# Shaping a minibinder against dihydroneopterin aldolase

The target is 7,8-dihydroneopterin aldolase, an enzyme of folate biosynthesis, from Thermomonas hydrothermalis.

Target sequence: MTDVVFIEGLCLDAVIGVHAHERLAPQPLRLDIRMQFDTRRAAASDALSDALDYDAVARRLAEYVASTRFALVETLAERCAALILDEFGAERVQLRLAKPTALKSAAAVGVEIARARRSS

The site spans a strand carrying D13, a stretch of loop and short helix running through L24 to P26, and a helix bearing A62, E63 and A66. The binder is a helical protein of 90 residues.

Starting design: DEELEEAAEAFLERAREYRSRGDEENFRLILIRLVNALGSEAALPDFMKALEAYVKAKEGDEEATREFKRLRRELVEKYYKPREAELKRQ

Structure prediction before any mutation:
Amino acid sequence: MTDVVFIEGLCLDAVIGVHAHERLAPQPLRLDIRMQFDTRRAAASDALSDALDYDAVARRLAEYVASTRFALVETLAERCAALILDEFGAERVQLRLAKPTALKSAAAVGVEIARARRSS
Amino acid sequence: DEELEEAAEAFLERAREYRSRGDEENFRLILIRLVNALGSEAALPDFMKALEAYVKAKEGDEEATREFKRLRRELVEKYYKPREAELKRQ
């Protein structure tokens, strides 16, 4: 299956990083998420229950991230991908997580990962 | 402690933005993030007081601006400085 449900430019406030000032302040993170999911059933039924509900994904990620204080963006990205695969039925997820102002000479820095359900 | 005042103000600005557009879900979440950062709910009543002054200060109220600066310093002294010290020992 090659169908993708996506969220682009999801902005979440997070406490993340190793430096002391990062531990006590929110930082805006940008997530771009592509989720492999067969969309044909939802297209046939026109029922939300047959779709991958991207609003629910966004709300759940916002809730999860609010409870976290990870040092590394790599850790947060891994946990967000696992959450999507475990709770929302996507076959695979590609997730880009960026800090938009971490370097003066760059628009953003971050990680981009790809994970699949039931593969290690 | 300009860094700690900036940190407290970052939370206040996010809270102000969410409340001003009626985004109750993200307003609740930014308070959760604050508690998570400080490691305690104890700051919430003082944070809410500072937020009310902050909102009025942003509207140009000079008396509220003075009150906000006092309340921001209190937040830093009571909650941010002790938390920073605790985190540095770890």

Every structure and outcome here is a computed prediction, not a laboratory measurement. Each round alters the current lead, meaning the best design so far, and is judged against it. All changes are to the binder.

## The target's strand and helix

Round 1 combines Y18S and L29A. Y18 hydrogen-bonds to target D13, and L29, on binder helix 2, rests against target A62 and E63. Upon these changes, the complex is predicted to form far less readily. No reliable binding arrangement emerges. Shrinking both side chains probably removes important support, though their shares cannot be separated.

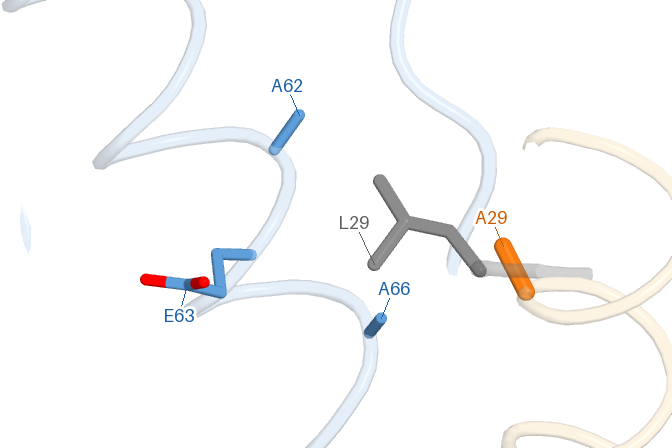
L29A beside target A62, E63 and A66, with the old side chain gray, the new one orange and target residues blue. Here and below, any dashes link polar atoms that lie close in one sampled model; the text goes by what most predictions agree on, which may be fewer bonds.

Round 2 pairs I32A with K88E. I32 touches target A66, while K88 has no stable partner. The variant's predicted affinity comes out even with the current lead's. A32 loses the contact and E88 only grazes target A20, suggesting that I32 contributes little.

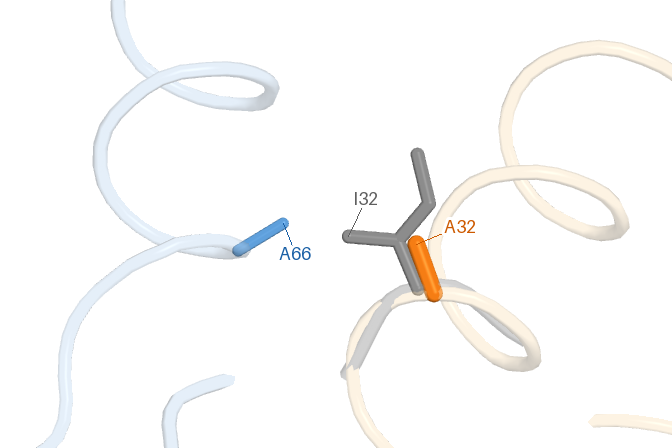
I32A near target A66.

Round 3 tries Y18R and L29T, again replacing the partners of target D13 and of A62 and E63. The binder is expected to hold on far more loosely, and the model finds no convincing placement. Arginine could in principle pair with aspartate, but any such benefit apparently cannot offset losing the tyrosine ring, the leucine or both.

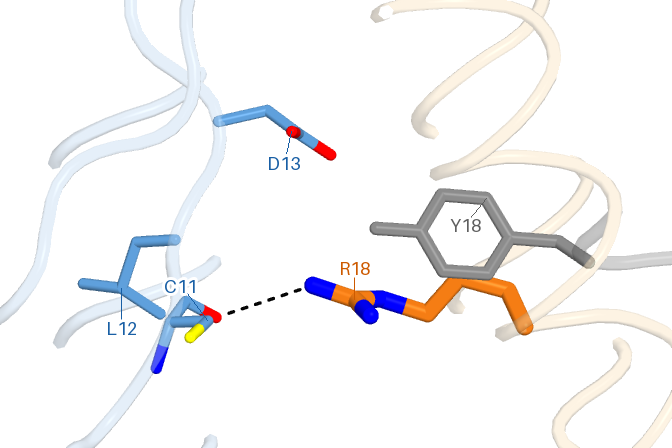
Y18R with target C11, L12 and D13.

## Both flanks of the site

Round 4 makes E3Y on helix 1, where the glutamate just brushes target H21. The complex is predicted to form about as readily as before. The ring lies against target A20 and H21, but added contact at this edge seems to count for little.

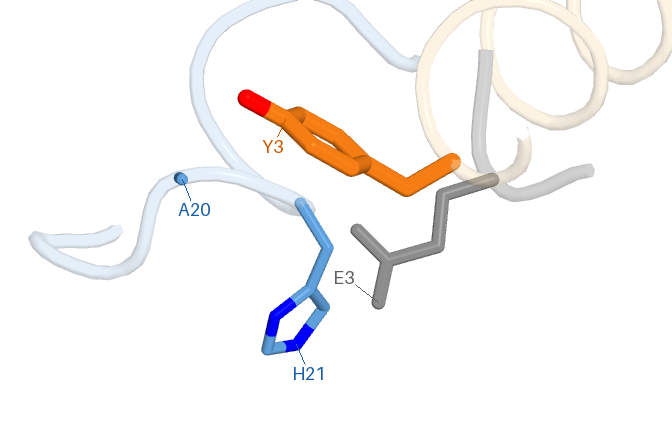
E3Y beside target A20 and H21.

Round 5 tests N36F. N36 touches target S67 and R69 and hydrogen-bonds to the backbone of T68. Computed affinity comes out level with the current lead's. F36 keeps only the S67 contact, and binder R28 loses its salt bridge to target E63, so neither polar link looks essential.

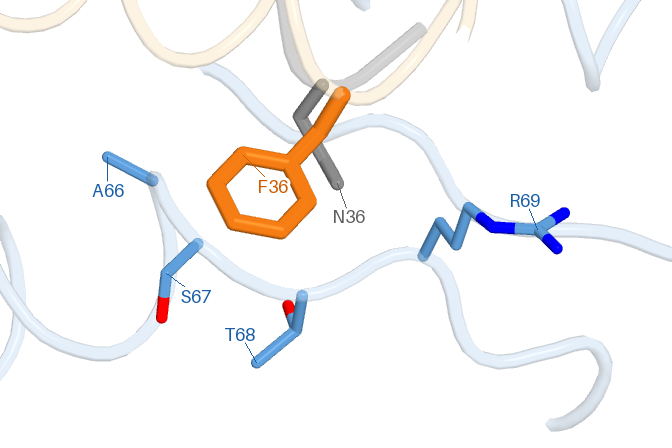
N36F with target A66, S67, T68 and R69.

Round 6 makes L29M alone, at the position facing target A62 and E63. The modelled hold on the target is far looser. Methionine reaches the same residues, but binder R28 and I32 lose their contacts, and R33 trades its hydrogen bond to the target D13 backbone for bonds to V65 and A66. Leucine's branched shape may seat helix 2 in a way the other side chains tried cannot.

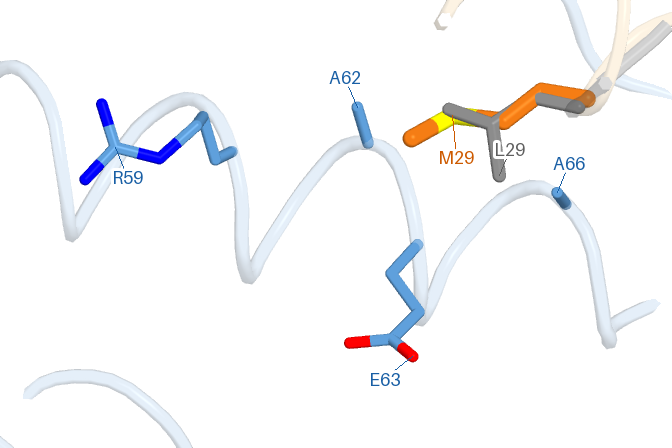
L29M among target R59, A62, E63 and A66.

Round 7 brings R83D and L87I to helix 4. Both original residues lean on target L24, and R83 sits near the like-charged target R69. The complex is predicted to form far less readily, with no dependable docking. Reversing the charge looks sensible, but short aspartate and differently branched isoleucine may leave L24 poorly covered.

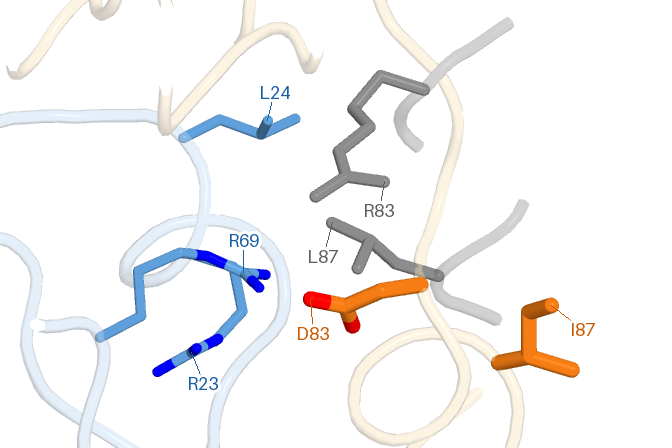
R83D and L87I, laid onto the earlier design's pose, with target R23, L24 and R69.

## Around target A20 and L24, and along helix 2

Round 8 combines N26Q and E84Y. Binder N26 has no lasting contact, and E84 skims target L24. Predicted affinity comes out ahead, and both changes enter the current lead. Y84 settles against target A20 and L24, while Q26 lightly touches target D13 and A62. Binder E3, L87 and K88 also gain contacts. An aromatic ring should suit this nonpolar patch better than a carboxylate, although neither change is tested alone.

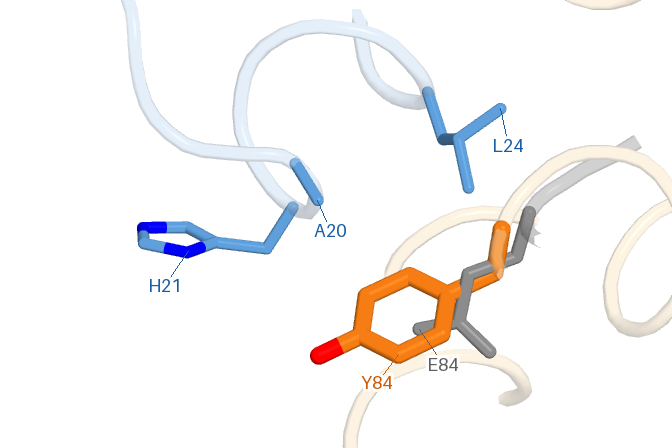
E84Y beside target A20, H21 and L24.

Round 9 tries N36A and Y84F. N36 now hydrogen-bonds to target R69 and the T68 backbone, and Y84 covers target A20 and L24. The binder is predicted to hold more loosely. F84 keeps both partners, but A36 makes no stable contact and binder K88 leaves target A20. The cost could lie in the small alanine, the missing tyrosine hydroxyl or both.

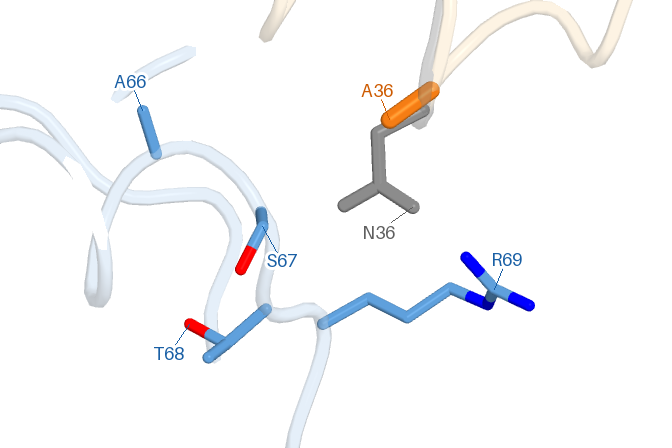
N36A with target A66, S67, T68 and R69.

Round 10 pairs E3D with A7Q. E3 hydrogen-bonds to target H21, and A7 touches target L24. The modelled complex forms about as readily. Q7 bonds to the backbone of target A20 and L24, but D3 disengages, and binder Y84 and L87 lose contact with target L24 and R23 respectively. Gains and losses may cancel.

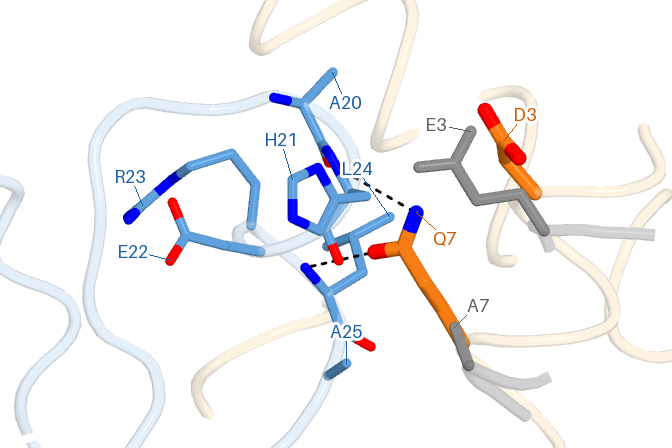
A7Q and E3D along target A20 through A25.

Round 11 makes I32Y and A37G, whose original side chains meet target A66 and L24 respectively. Computed affinity falls far behind the current lead's. Both replacements only graze those partners, and binder R33 and N36 lose hydrogen bonds to the target backbone. Since alanine is tolerated at 32, tyrosine's bulk or glycine's tendency to loosen a helix is a likelier cause than losing isoleucine.

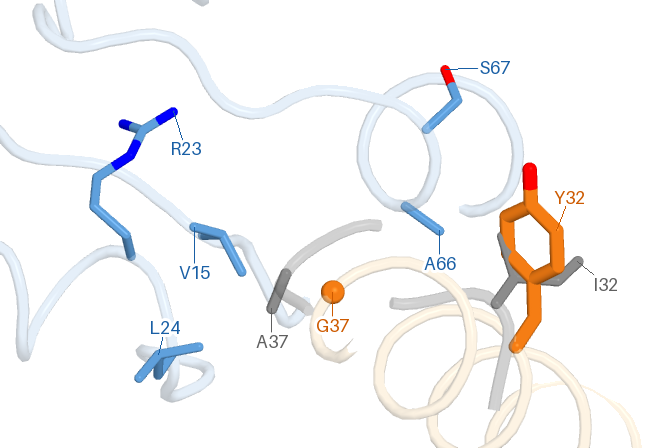
A37G and I32Y with target V15, R23, L24, A66 and S67.

## Helix 2 between target R59 and D13

Round 12 tests E25F, where the binder's glutamate only just reaches target R59. The binder is expected to hold more tightly, and this variant becomes the current lead. F25 lies across target R59, A62 and E63, and binder Y18 adds close contact with target D13. The ring probably covers alanine and the hydrocarbon stems of its charged neighbors, while removing a negative charge near E63.

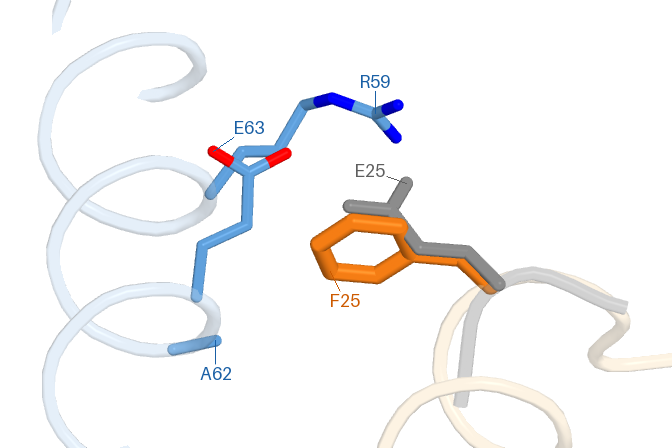
E25F with target R59, A62 and E63.

Round 13 makes R33M. The arginine touches target A66 and engages D13 through a salt bridge and a backbone hydrogen bond. The complex is predicted to form more readily, so M33 is carried forward. Methionine fits against target D13, A14, V15 and A66, and binder F11 gains contact with target L24. Filling this largely nonpolar spot seems worth more than the lost polar bonds, perhaps because burying a charge means stripping away its water.

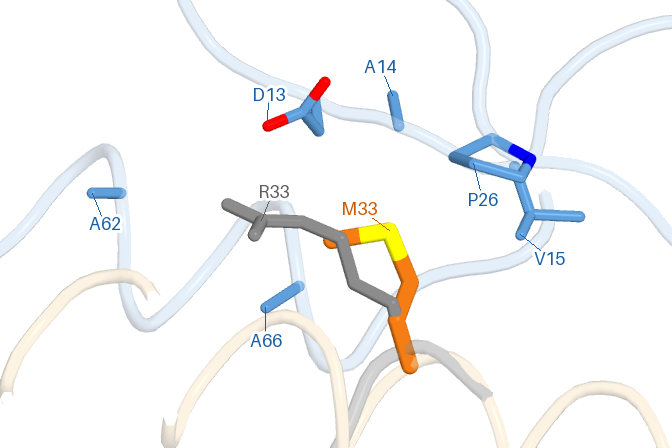
R33M among target D13, A14, V15, P26, A62 and A66.

Round 14 follows with M33K, replacing the methionine nestled among those same target residues. Predicted affinity comes out behind. Lysine keeps target D13 and A66 but misses A14 and V15, and contacts regained by binder I32 and N36 do not compensate. This supports a preference for an uncharged side chain here.

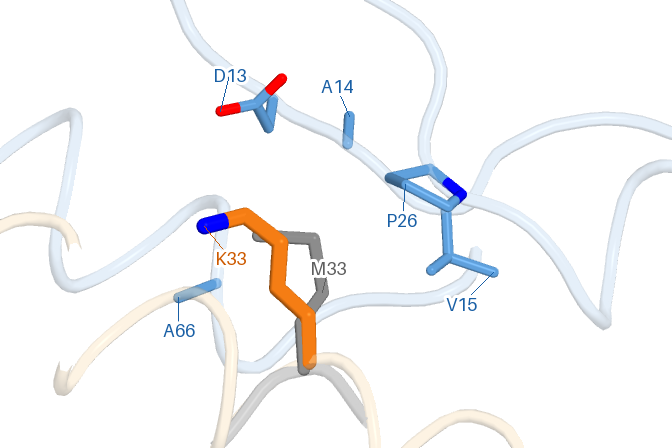
M33K with target D13, A14, V15, P26 and A66.

## Helices 1 and 2 at the target's loop

Round 15 tries L4S, where the leucine has only a glancing contact with target L24. The predicted hold is about as tight as the current lead's. S4 has no regular partner, and other contacts shift with little net effect, suggesting a peripheral position.

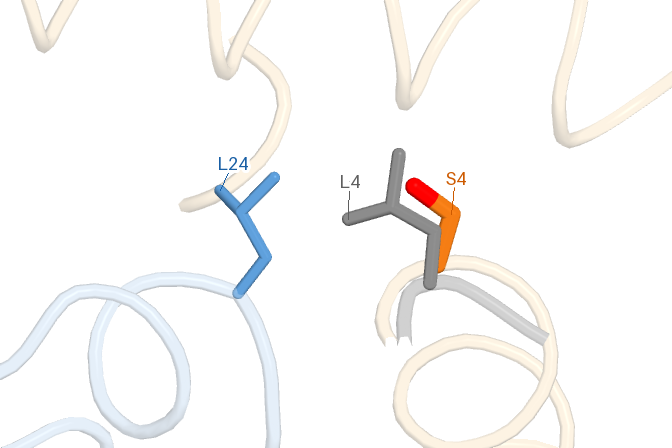
L4S near target L24.

Round 16 combines F11M and F25N. Binder F11 spans target L24, A25 and P26, while F25 covers target R59, A62 and E63. The complex is computed to form less readily. M11 retains only P26, and N25 loses its partners. Both changes give up a broad aromatic surface, so either may contribute.

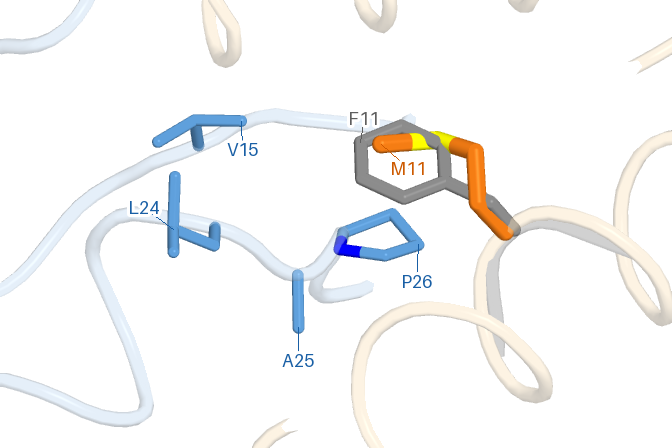
F11M beside target V15, L24, A25 and P26.

Round 17 pairs M33F with L38I. M33 contacts target D13, A14, V15 and A66, while L38 brushes target L24. Modelled affinity comes out far behind. F33 exchanges A66 for target P26, binder L29 also loses A66, and I38 remains marginal. A rigid ring may displace helix 2 where methionine can bend to fit, though isoleucine could also disturb the helix.

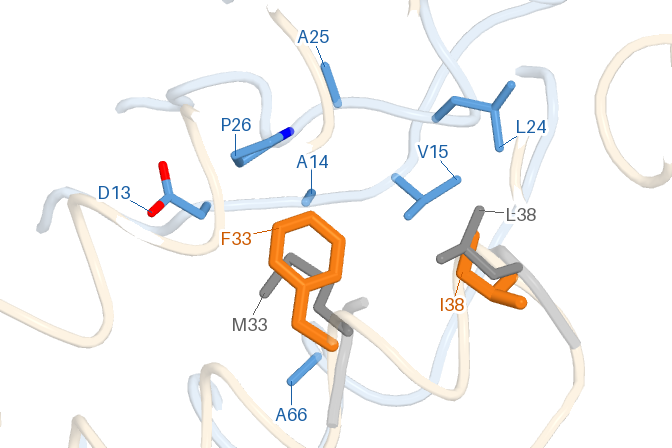
M33F and L38I with target D13, A14, V15, L24, A25, P26 and A66.

Round 18 makes A37P, where alanine lightly touches target V15, R23, L24 and R69. The binder is predicted to hold more loosely. Proline presses against L24, but binder I30 loses target P26. Lacking a backbone NH, proline probably distorts helix 2.

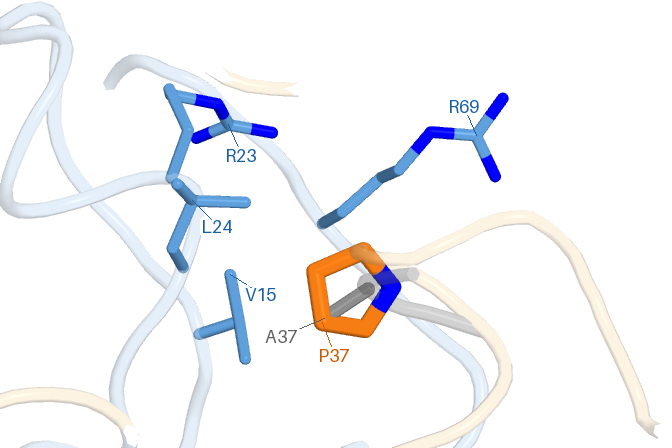
A37P with target V15, R23, L24 and R69.

Round 19 tests E3N and R14K. E3 hydrogen-bonds to target H21, and binder R14 forms a salt bridge with target D13. The complex is expected to form about as readily. N3 lets go of H21, while K14 preserves the salt bridge, suggesting that either positive side chain serves.

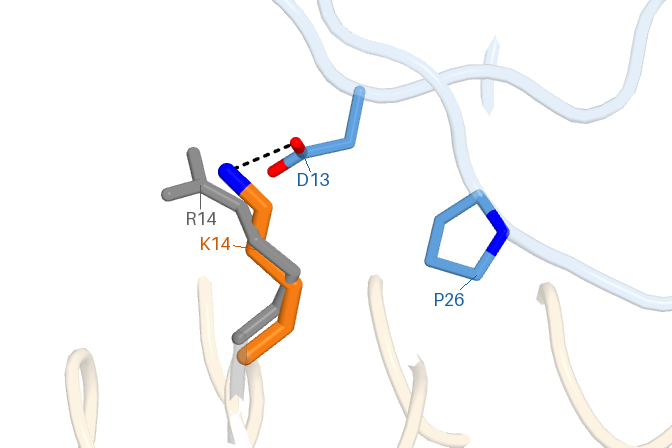
R14K beside target D13 and P26.

## What this target wants

The best design overall is the round 13 variant, carrying E25F, N26Q, R33M and E84Y. It is predicted to bind far better than the starting design, and its interface is modelled with confidence.

Final design: DEELEEAAEAFLERAREYRSRGDEFQFRLILIMLVNALGSEAALPDFMKALEAYVKAKEGDEEATREFKRLRRELVEKYYKPRYAELKRQ

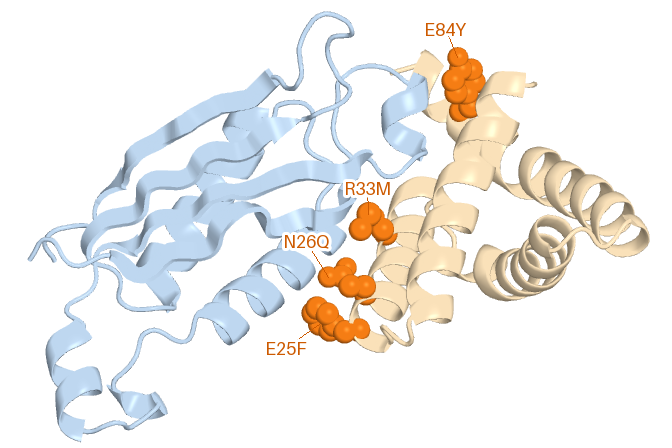
The final complex, with the target pale blue, the binder pale orange and side chains that differ from the start as orange spheres.

The predictions favor well-fitted nonpolar side chains on binder helix 2: phenylalanine at 25 over target R59, A62 and E63, leucine at 29 against A62, E63 and A66, and flexible methionine at 33 beside A14 and V15. These positions have the clearest evidence, since each has a change tested alone.

They also favor surrounding target L24 with binder F11, Y80, R83, Y84 and L87, and meeting target D13 with Y18 and a positive side chain at 14. That support comes from contacts and paired changes, so individual contributions are less certain. Binder positions 3 and 4 appear tolerant.

The predictions argue against replacing L29, burying a charge at 33 or putting proline at 37, and more tentatively against glycine at 37 or aromatic rings at 32 and 33. On this surface, fit appears to matter more than additional polar bonds.